# Nanobody substitutions against a MafI family immunity protein

The target was a MafI family immunity protein from Actinomycetes.

Target sequence: MSPEEYLGAVKAVAWEAADYLPAERLAEVHSLIDHGEPAEGLCSLAWAIVNEQVQVPAALINAIYEFTAEVIEDEFMPTDLRKFQLSDGGR

Starting nanobody (both chains numbered sequentially): EVQLQASGGGLVQPGGSLRLSCAASGISSNFAQLSWYRQAPGKQREVVATISFLGITKYQDSVEGRFTISRDMAKNTVYLQMNSLKPEDTAVYFCNAIVFTLEELNYWGQGTQVTVSS

Here is the predicted structure of the unmutated complex.
Amino acid sequence: MSPEEYLGAVKAVAWEAADYLPAERLAEVHSLIDHGEPAEGLCSLAWAIVNEQVQVPAALINAIYEFTAEVIEDEFMPTDLRKFQLSDGGR
Amino acid sequence: EVQLQASGGGLVQPGGSLRLSCAASGISSNFAQLSWYRQAPGKQREVVATISFLGITKYQDSVEGRFTISRDMAKNTVYLQMNSLKPEDTAVYFCNAIVFTLEELNYWGQGTQVTVSS
């Protein structure tokens, strides 16, 4: 995946998250992405989901893991993100 | 050089069904958001259905339960299955793609006419 394609995917994930989280919780996510830290932006998104205690589609959580893998160390990610997955699959 | 080609419109009786297709070419990634819009004579263009990058669908209230948007990722094609058609669904239908790259790009296809009449 090219850097441009990666950035586009991350932007799309963050854009989708606006359906589930208030804009003030997403401000840091967008700032990180816009300033060249897209994986860190998705890490911030994972914490926003947990801290706001919102249920989100499985597809959103899967994308967060996919696009932070091998960039964000596991210790910086929330350990309980999957608890906030909607129960009937997020297709 | 992104091109969107919509097809599948036609004349159908009330209660009938149609399936619209919109093939996207020139898009190098699977990160497009795809939508169907419609425009009736003398009306403003309105969103009918959207399918997101993550595959999450949204519908205008008046079509929910009757219309289904879907996407074939391998063909970069979006579909609109329209069931239980009503005269008020008569419009030109357009597809739209938003591509998330370094910049947000917005593309429109040519319309396809759907006419629901006895």
């Amino acid at each position: 995946m090219s850097p441009e394609e990666y950035l586009g995917a991350v932007k799309a994930v963050a854009w989708e998250a606006a359906d589930y989280l208030p804009a003030e919780r997403l401000a840091e996510v967008h700032s990180l992405i816009d300033h060249g830290e897209p994986a860190e932006g998705l890490c911030s998104l994972a914490w926003a989901i947990v801290n706001e205690q919102v249920q989100v589609p499985a597809a959103l959580i899967n994308a967060i893991y996919e696009f932070t893998a091998e960039v964000i160390e596991d210790e910086f990610m929330p350990t309980d993100l999957r608890k906030f997955q909607l129960s009937d699959g997020g297709r | 050089e992104v091109q969107l080609q919509a097809s599948g419109g036609g004349l159908v009786q009330p209660g009938g069904s149609l399936r619209l297709s919109c093939a996207a070419s020139g898009i190098s990634s699977n990160f497009a958001q795809l939508s169907w819009y419609r425009q009736a004579p003398g009306k403003q263009r309105e969103v009918v259905a959207t399918i997101s990058f993550l595959g999450i669908t949204k519908y205008q209230d008046s079509v929910e339960g009757r219309f289904t948007i879907s996407r074939d990722m391998a063909k970069n094609t979006v579909y609109l299955q329209m069931n239980s058609l009503k005269p008020e669904d008569t419009a030109v239908y357009f597809c739209n793609a938003i591509v998330f790259t370094l910049e947000e790009l917005n593309y429109w296809g040519q319309g396809t006419q759907v006419t629901v009449s006895s």

Every structure and binding effect here is a computed prediction, and none was measured.

## G55S+F100H

The binder with G55S+F100H was predicted to bind less avidly than the incumbent, the starting design. In CDR3, Phe100 had rested against the target's Gly8, Lys11, Ala12 and Trp15. The smaller, more polar histidine kept only Ala12 and Trp15, a plausible cost. CDR2 position 55 made no lasting contact either way, while neighboring Leu54 traded the target's Glu16 for Ala63.

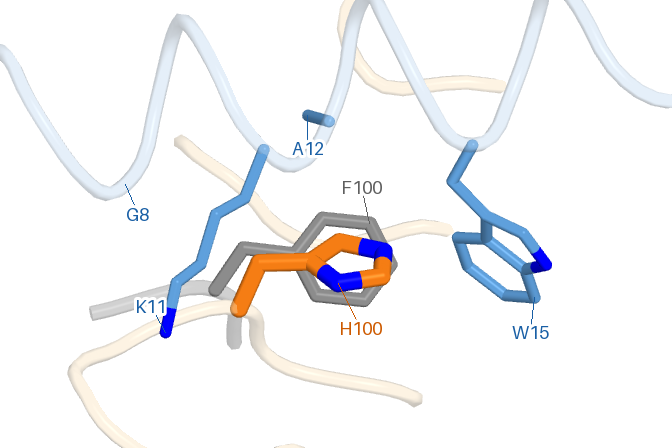
F100H beside target Gly8, Lys11, Ala12 and Trp15, with the old side chain gray, the new one orange and target residues blue. The close-ups each come from a single predicted structure, whose polar contacts are dashed; the text follows the consensus of the predictions, so the two can differ.

## F31H+F100R+T101I+L102F

F31H+F100R+T101I+L102F was modelled as a strongly affinity-reducing change. The mutant could not be placed reliably. Phe31 in CDR1 had covered the target's Met1 and Ala9, and binder residues 101 and 102 had made backbone hydrogen bonds to target Lys11. Swapping both phenylalanines for polar residues may have cost nonpolar contact.

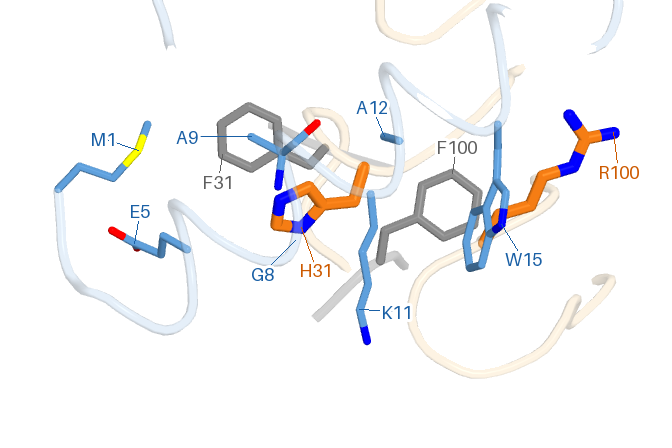
F31H and F100R near target Met1, Ala9, Lys11 and Trp15.

## F53W

With F53W in place, predicted binding was weaker than for the incumbent. Phe53 in CDR2 had nestled among the target's Ala9, Ala12, Val13 and Phe67. Tryptophan lost Val13, and the binder's Phe31 lost target Met1. The larger ring perhaps fitted this nonpolar patch less well.

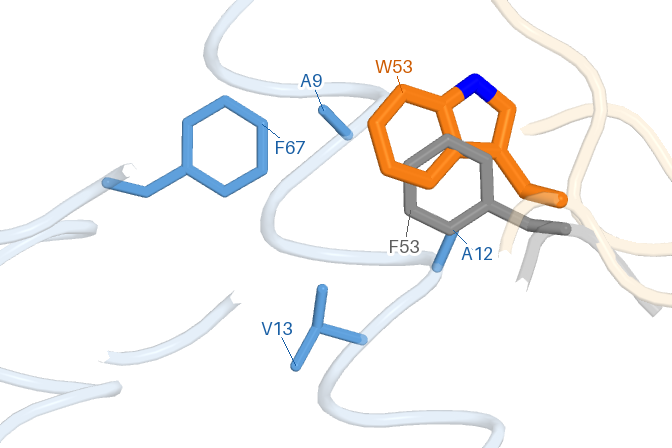
F53W with target Ala9, Ala12, Val13 and Phe67.

## F53M+L54A

The computed affinity of F53M+L54A came out far behind the incumbent's, and its binding geometry was uncertain. The binder's Leu54 had lain against the target's Glu16, Ala59 and Leu60. Shortening it while removing the ring at 53 probably left too little hydrophobic bulk in CDR2.

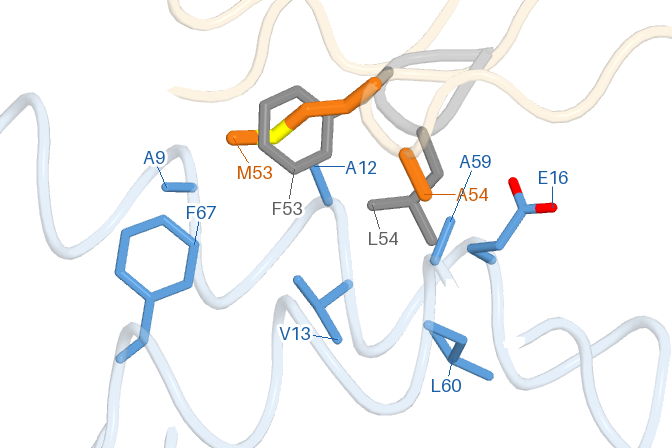
F53M and L54A near target Val13, Glu16, Leu60 and Phe67.

## F31R+F53L+G55F+F100W

With F31R+F53L+G55F+F100W, affinity was expected to fall sharply. No dependable complex emerged. The phenylalanines that had met the target helix around Ala9 and Ala12 were all replaced, and a bulky ring took the place of the binder's flexible Gly55, so no single cause could be assigned.

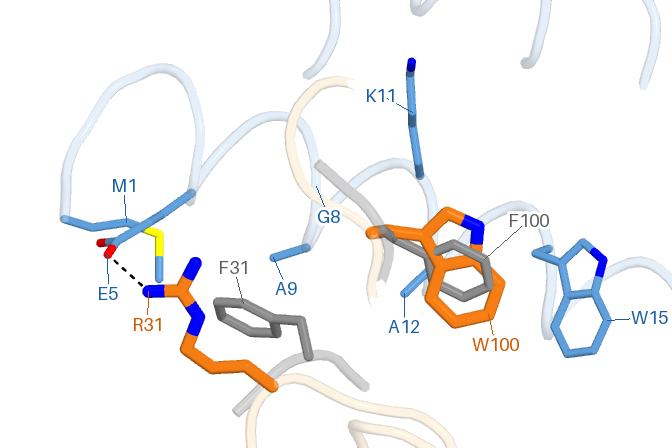
F100W and F31R near target Met1, Ala9, Lys11 and Trp15.

## K58S

The predicted effect of K58S on binding was a reduction. Lys58 in CDR2 had formed a salt bridge with the target's Asp19, which short, neutral serine cannot do. The mutant's placement became uncertain, suggesting that this charge pair helped hold the binder.

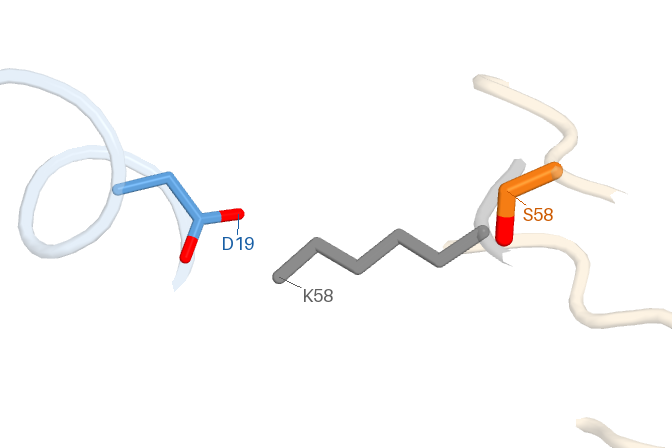
K58S with target Asp19.

## S52Q+G55Q+I56F+F100H

The binder with S52Q+G55Q+I56F+F100H was expected to bind less avidly than the incumbent. Its orientation was unresolved. In CDR2, Ser52 had hydrogen-bonded to the target's Glu16, and Ile56 had touched Glu16 and Pro57. Larger side chains may have crowded that spot, though F100H had also appeared in an earlier weaker mutant.

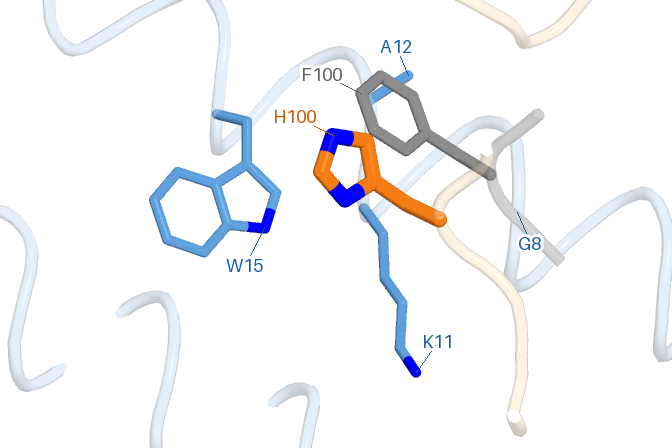
F100H with target Gly8, Lys11, Ala12 and Trp15.

## F53L+L54Y+G55P+F100D

F53L+L54Y+G55P+F100D was computed to be a strongly affinity-reducing change. There was no trustworthy arrangement to inspect. Proline could have distorted the CDR2 turn beside the altered hydrophobic pair, and Asp100 put a charge where the binder had offered a ring to target Ala12 and Trp15.

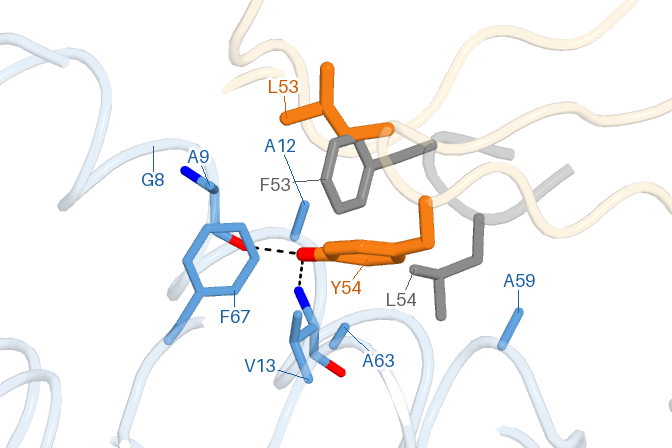
L54Y and F53L near target Ala9, Val13, Ala63 and Phe67.

## L54F

With L54F in place, modelled binding was much weaker than for the incumbent. This substitution alone left the binder without a settled position. Phenylalanine is hydrophobic like leucine, so the space by the target's Glu16, Ala59 and Leu60 seemed to select for shape, favoring a branched chain over a flat ring.

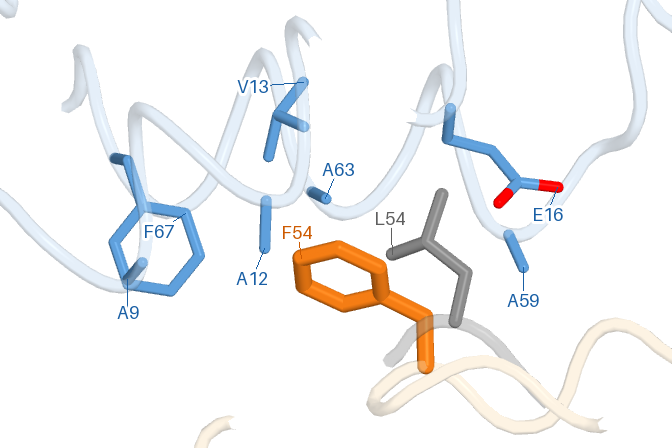
L54F near target Val13, Glu16, Ala59 and Ala63.

## L102F

The predicted affinity of L102F came out about even with the incumbent's. Both residues made the CDR3 backbone hydrogen bond to target Lys11. A main-chain bond can survive a side-chain swap, which probably explained the tolerance. Leucine stayed.

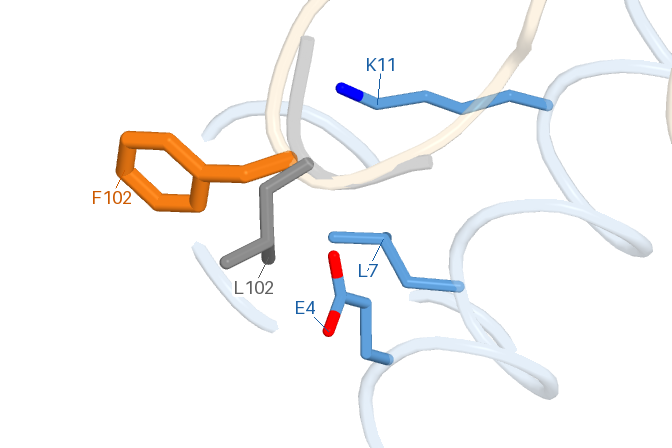
L102F with target Glu4, Leu7 and Lys11.

## F53Y+T101G

With F53Y+T101G, affinity was expected to increase, and this mutant became the incumbent. The binder's Tyr53 kept target Ala9 and Ala12 but lost Val13 and Phe67, and its Phe31 lost Met1. Gly101 preserved the backbone bond to target Lys11. These contacts did not explain the gain. Glycine may have eased the CDR3 conformation, but neither substitution was tested alone.

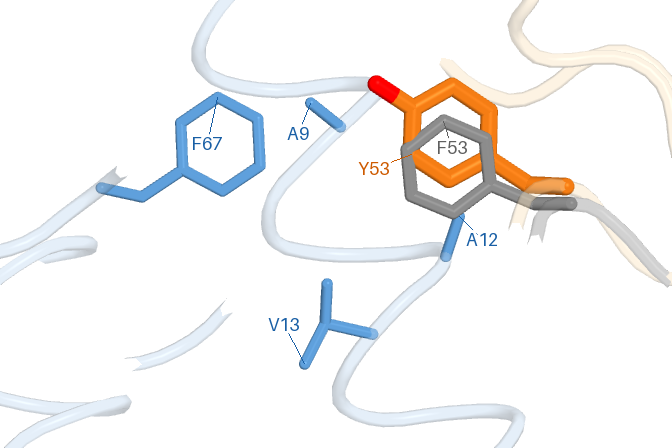
F53Y with target Ala9, Ala12, Val13 and Phe67.

## F31Q+Q33I+I56Y+G101H

The computed effect of F31Q+Q33I+I56Y+G101H was a large reduction. The mutant found no convincing fit. In the incumbent's CDR1, Phe31 had covered target Glu5, Gly8 and Ala9, and Gln33 had both touched and hydrogen-bonded to Trp15. Isoleucine's side chain cannot make that bond, and the binder's larger Tyr56 may have crowded target Pro57.

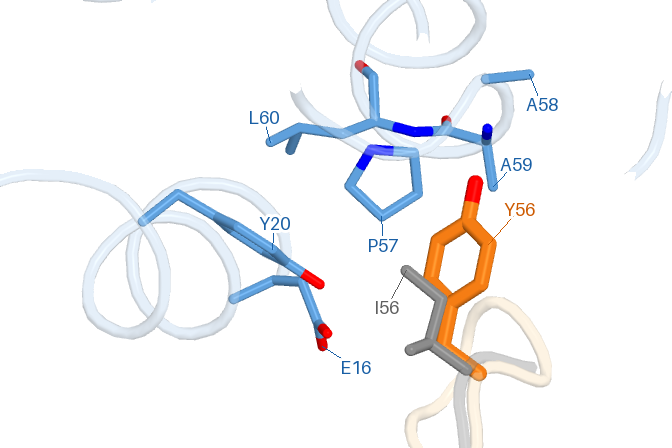
I56Y, with the mutant overlaid on the earlier design's pose, near target Glu16, Tyr20, Pro57 and Ala59.

## Q33I+L54Y+F100W+G101Y

The binder with Q33I+L54Y+F100W+G101Y was predicted to bind far less avidly than the incumbent. Its docking was unreliable. It gave up the glutamine that bonded to target Trp15 and enlarged other interface residues. A ring at binder position 54 was a likely contributor, given L54F.

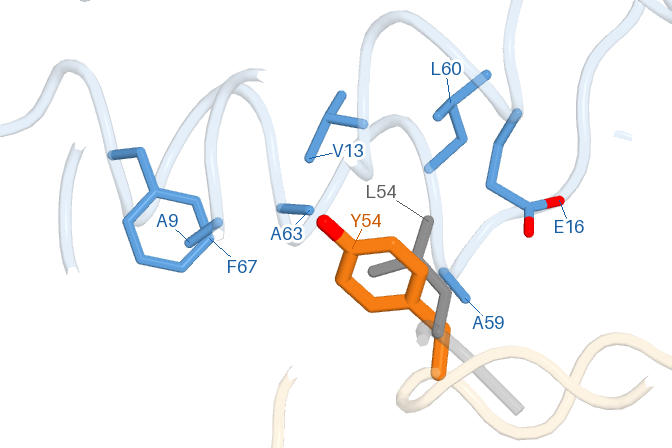
L54Y near target Val13, Glu16, Ala59 and Leu60.

## Y53M+L54F+G101S+L102M

Y53M+L54F+G101S+L102M was predicted to be a strongly affinity-reducing change. The binder's Met53 kept target Ala9 and Ala12, but Phe54 shifted from Glu16, Ala59 and Leu60 to Ala12, Val13 and Ala63. Ser101 lost the backbone bond and only grazed the target, while Met102 kept its own and reached Glu4.

The binder's Ser52 also lost its bond to target Glu16, and Phe31 and Gln33 stopped pressing against target Gly8 and Trp15, respectively. A poorly fitting ring at 54 may have unsettled the wider interface.

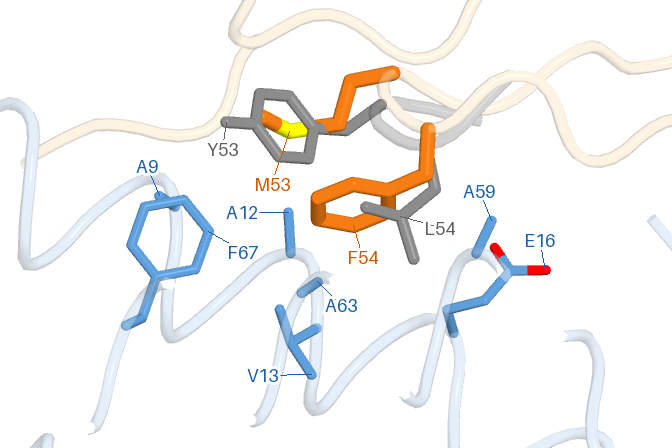
L54F and Y53M near target Ala9, Ala12, Val13 and Ala63.

## I56T+E104I+L105E+N106E

With I56T+E104I+L105E+N106E in place, predicted binding was stronger, making this the new incumbent. The binder's Ile56 had leaned on target Glu16, Pro57 and Ala59. Threonine instead hydrogen-bonded to Glu16, a good match of hydroxyl to carboxylate.

In CDR3, Glu104 had only brushed target Trp15, whereas nonpolar Ile104 settled against the ring. The binder's Gln33 lost its packing there, and positions 105 and 106 made no persistent contact before or after. Thr56 and Ile104 were both plausible contributors, but neither was isolated.

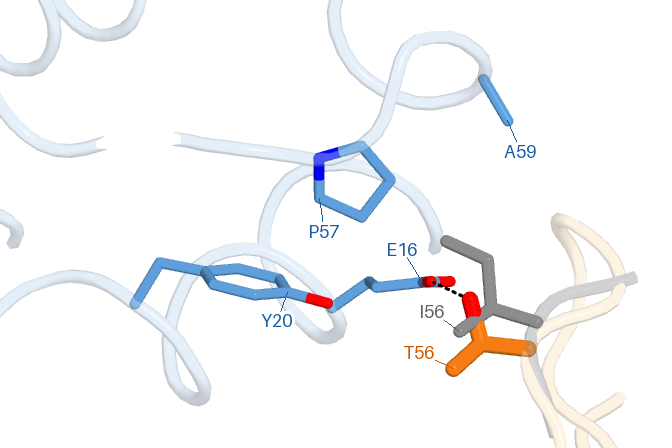
I56T with target Glu16, Tyr20, Pro57 and Ala59.

## L102I

The modelled affinity of L102I came out roughly level with the incumbent's. Isoleucine kept the backbone bond to target Lys11 and added contact with Glu4, to no evident benefit. As with L102F, the main chain seemed to matter most, and leucine was retained.

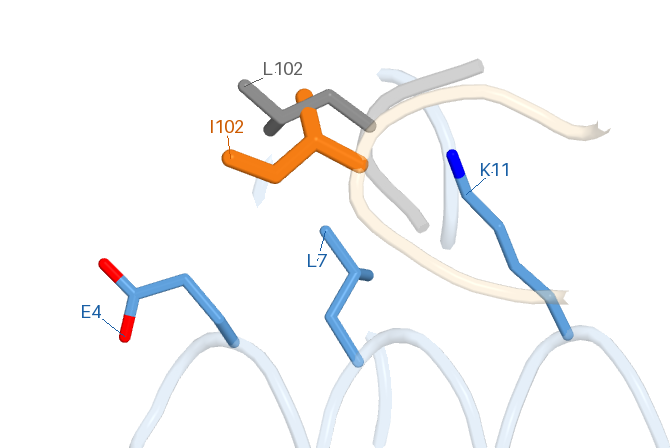
L102I with target Glu4, Leu7 and Lys11.

## S29L

With S29L, affinity was expected to rise, and the mutant took over as incumbent. Neither residue at this CDR1 position touched the target consistently, but the binder's nearby Phe31 regained target Met1. The benefit was presumably indirect, perhaps through the shape of the loop.

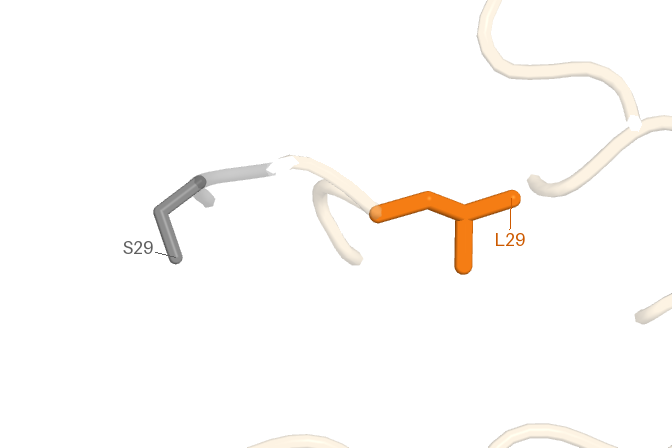
S29L, with the old binder overlaid on the new pose and no target residue near enough to draw.

## S52T+Y53M+L54W+I104V

The modelled effect of S52T+Y53M+L54W+I104V was a large reduction. The binder's Thr52 touched target Glu16 without serine's hydrogen bond, while Met53 kept Ala9 and Ala12. Leu54 had reached target Val13, Glu16, Ala59, Leu60 and Ala63, but tryptophan kept only Val13. Val104 held on to Trp15 and lost Lys11.

In CDR1, Phe31 lost target Met1 and Ala9, and Gln33 lost its bond to Trp15. An oversized residue at binder position 54 was again a likely contributor.

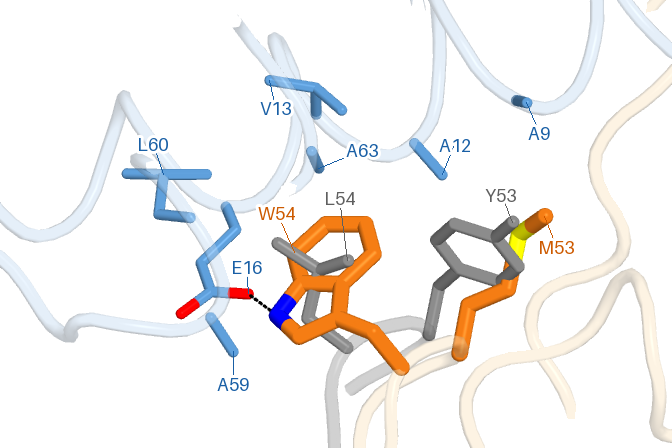
L54W and Y53M near target Ala9, Val13, Glu16 and Leu60.

## The resulting design

The best design carried S29L+F53Y+I56T+T101G+E104I+L105E+N106E. It was predicted to bind far better than the starting nanobody, with a confidently modelled interface.

Final sequence: EVQLQASGGGLVQPGGSLRLSCAASGISLNFAQLSWYRQAPGKQREVVATISYLGTTKYQDSVEGRFTISRDMAKNTVYLQMNSLKPEDTAVYFCNAIVFGLEIEEYWGQGTQVTVSS

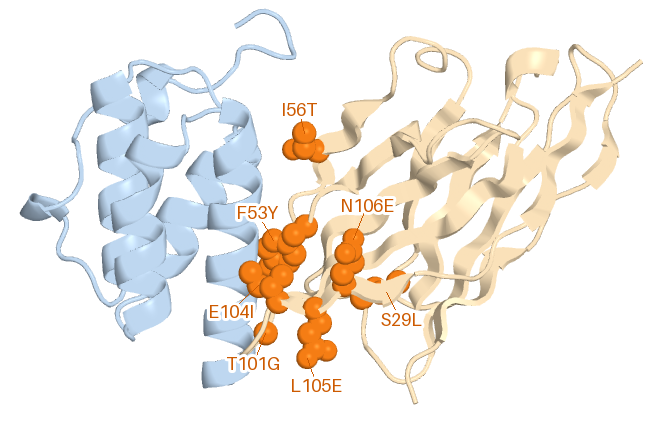
The final complex, with the target pale blue, the binder pale orange and side chains that differ from the start as orange spheres.

## What this target wants from a binder

The predictions favored nonpolar cover along the target helix running through Gly8, Ala9 and Ala12, supplied by the binder's Phe31, Tyr53 and Phe100. Beside them, they favored leucine at binder position 54, fitted among target Val13, Glu16, Ala59, Leu60 and Ala63. Target Trp15 was met by the binder's hydrophobic Ile98, Phe100 and Ile104, with a hydrogen bond from Gln33.

The target's charged residues were best matched by specific partners: small hydroxyl side chains at binder positions 52 and 56 for Glu16, lysine at 58 for Asp19, and the backbone of 101 and 102 for Lys11. The best design had glycine at 101, while 102 tolerated leucine, isoleucine or phenylalanine. Leucine was favored over serine at 29, despite making no steady target contact.

The clearest things to avoid were phenylalanine at binder position 54, tryptophan at 53 and serine in place of Lys58, each of which lowered predicted binding on its own. Every mutant that replaced Leu54, Phe31 or Phe100 fared worse, although the last two were only ever changed in combination.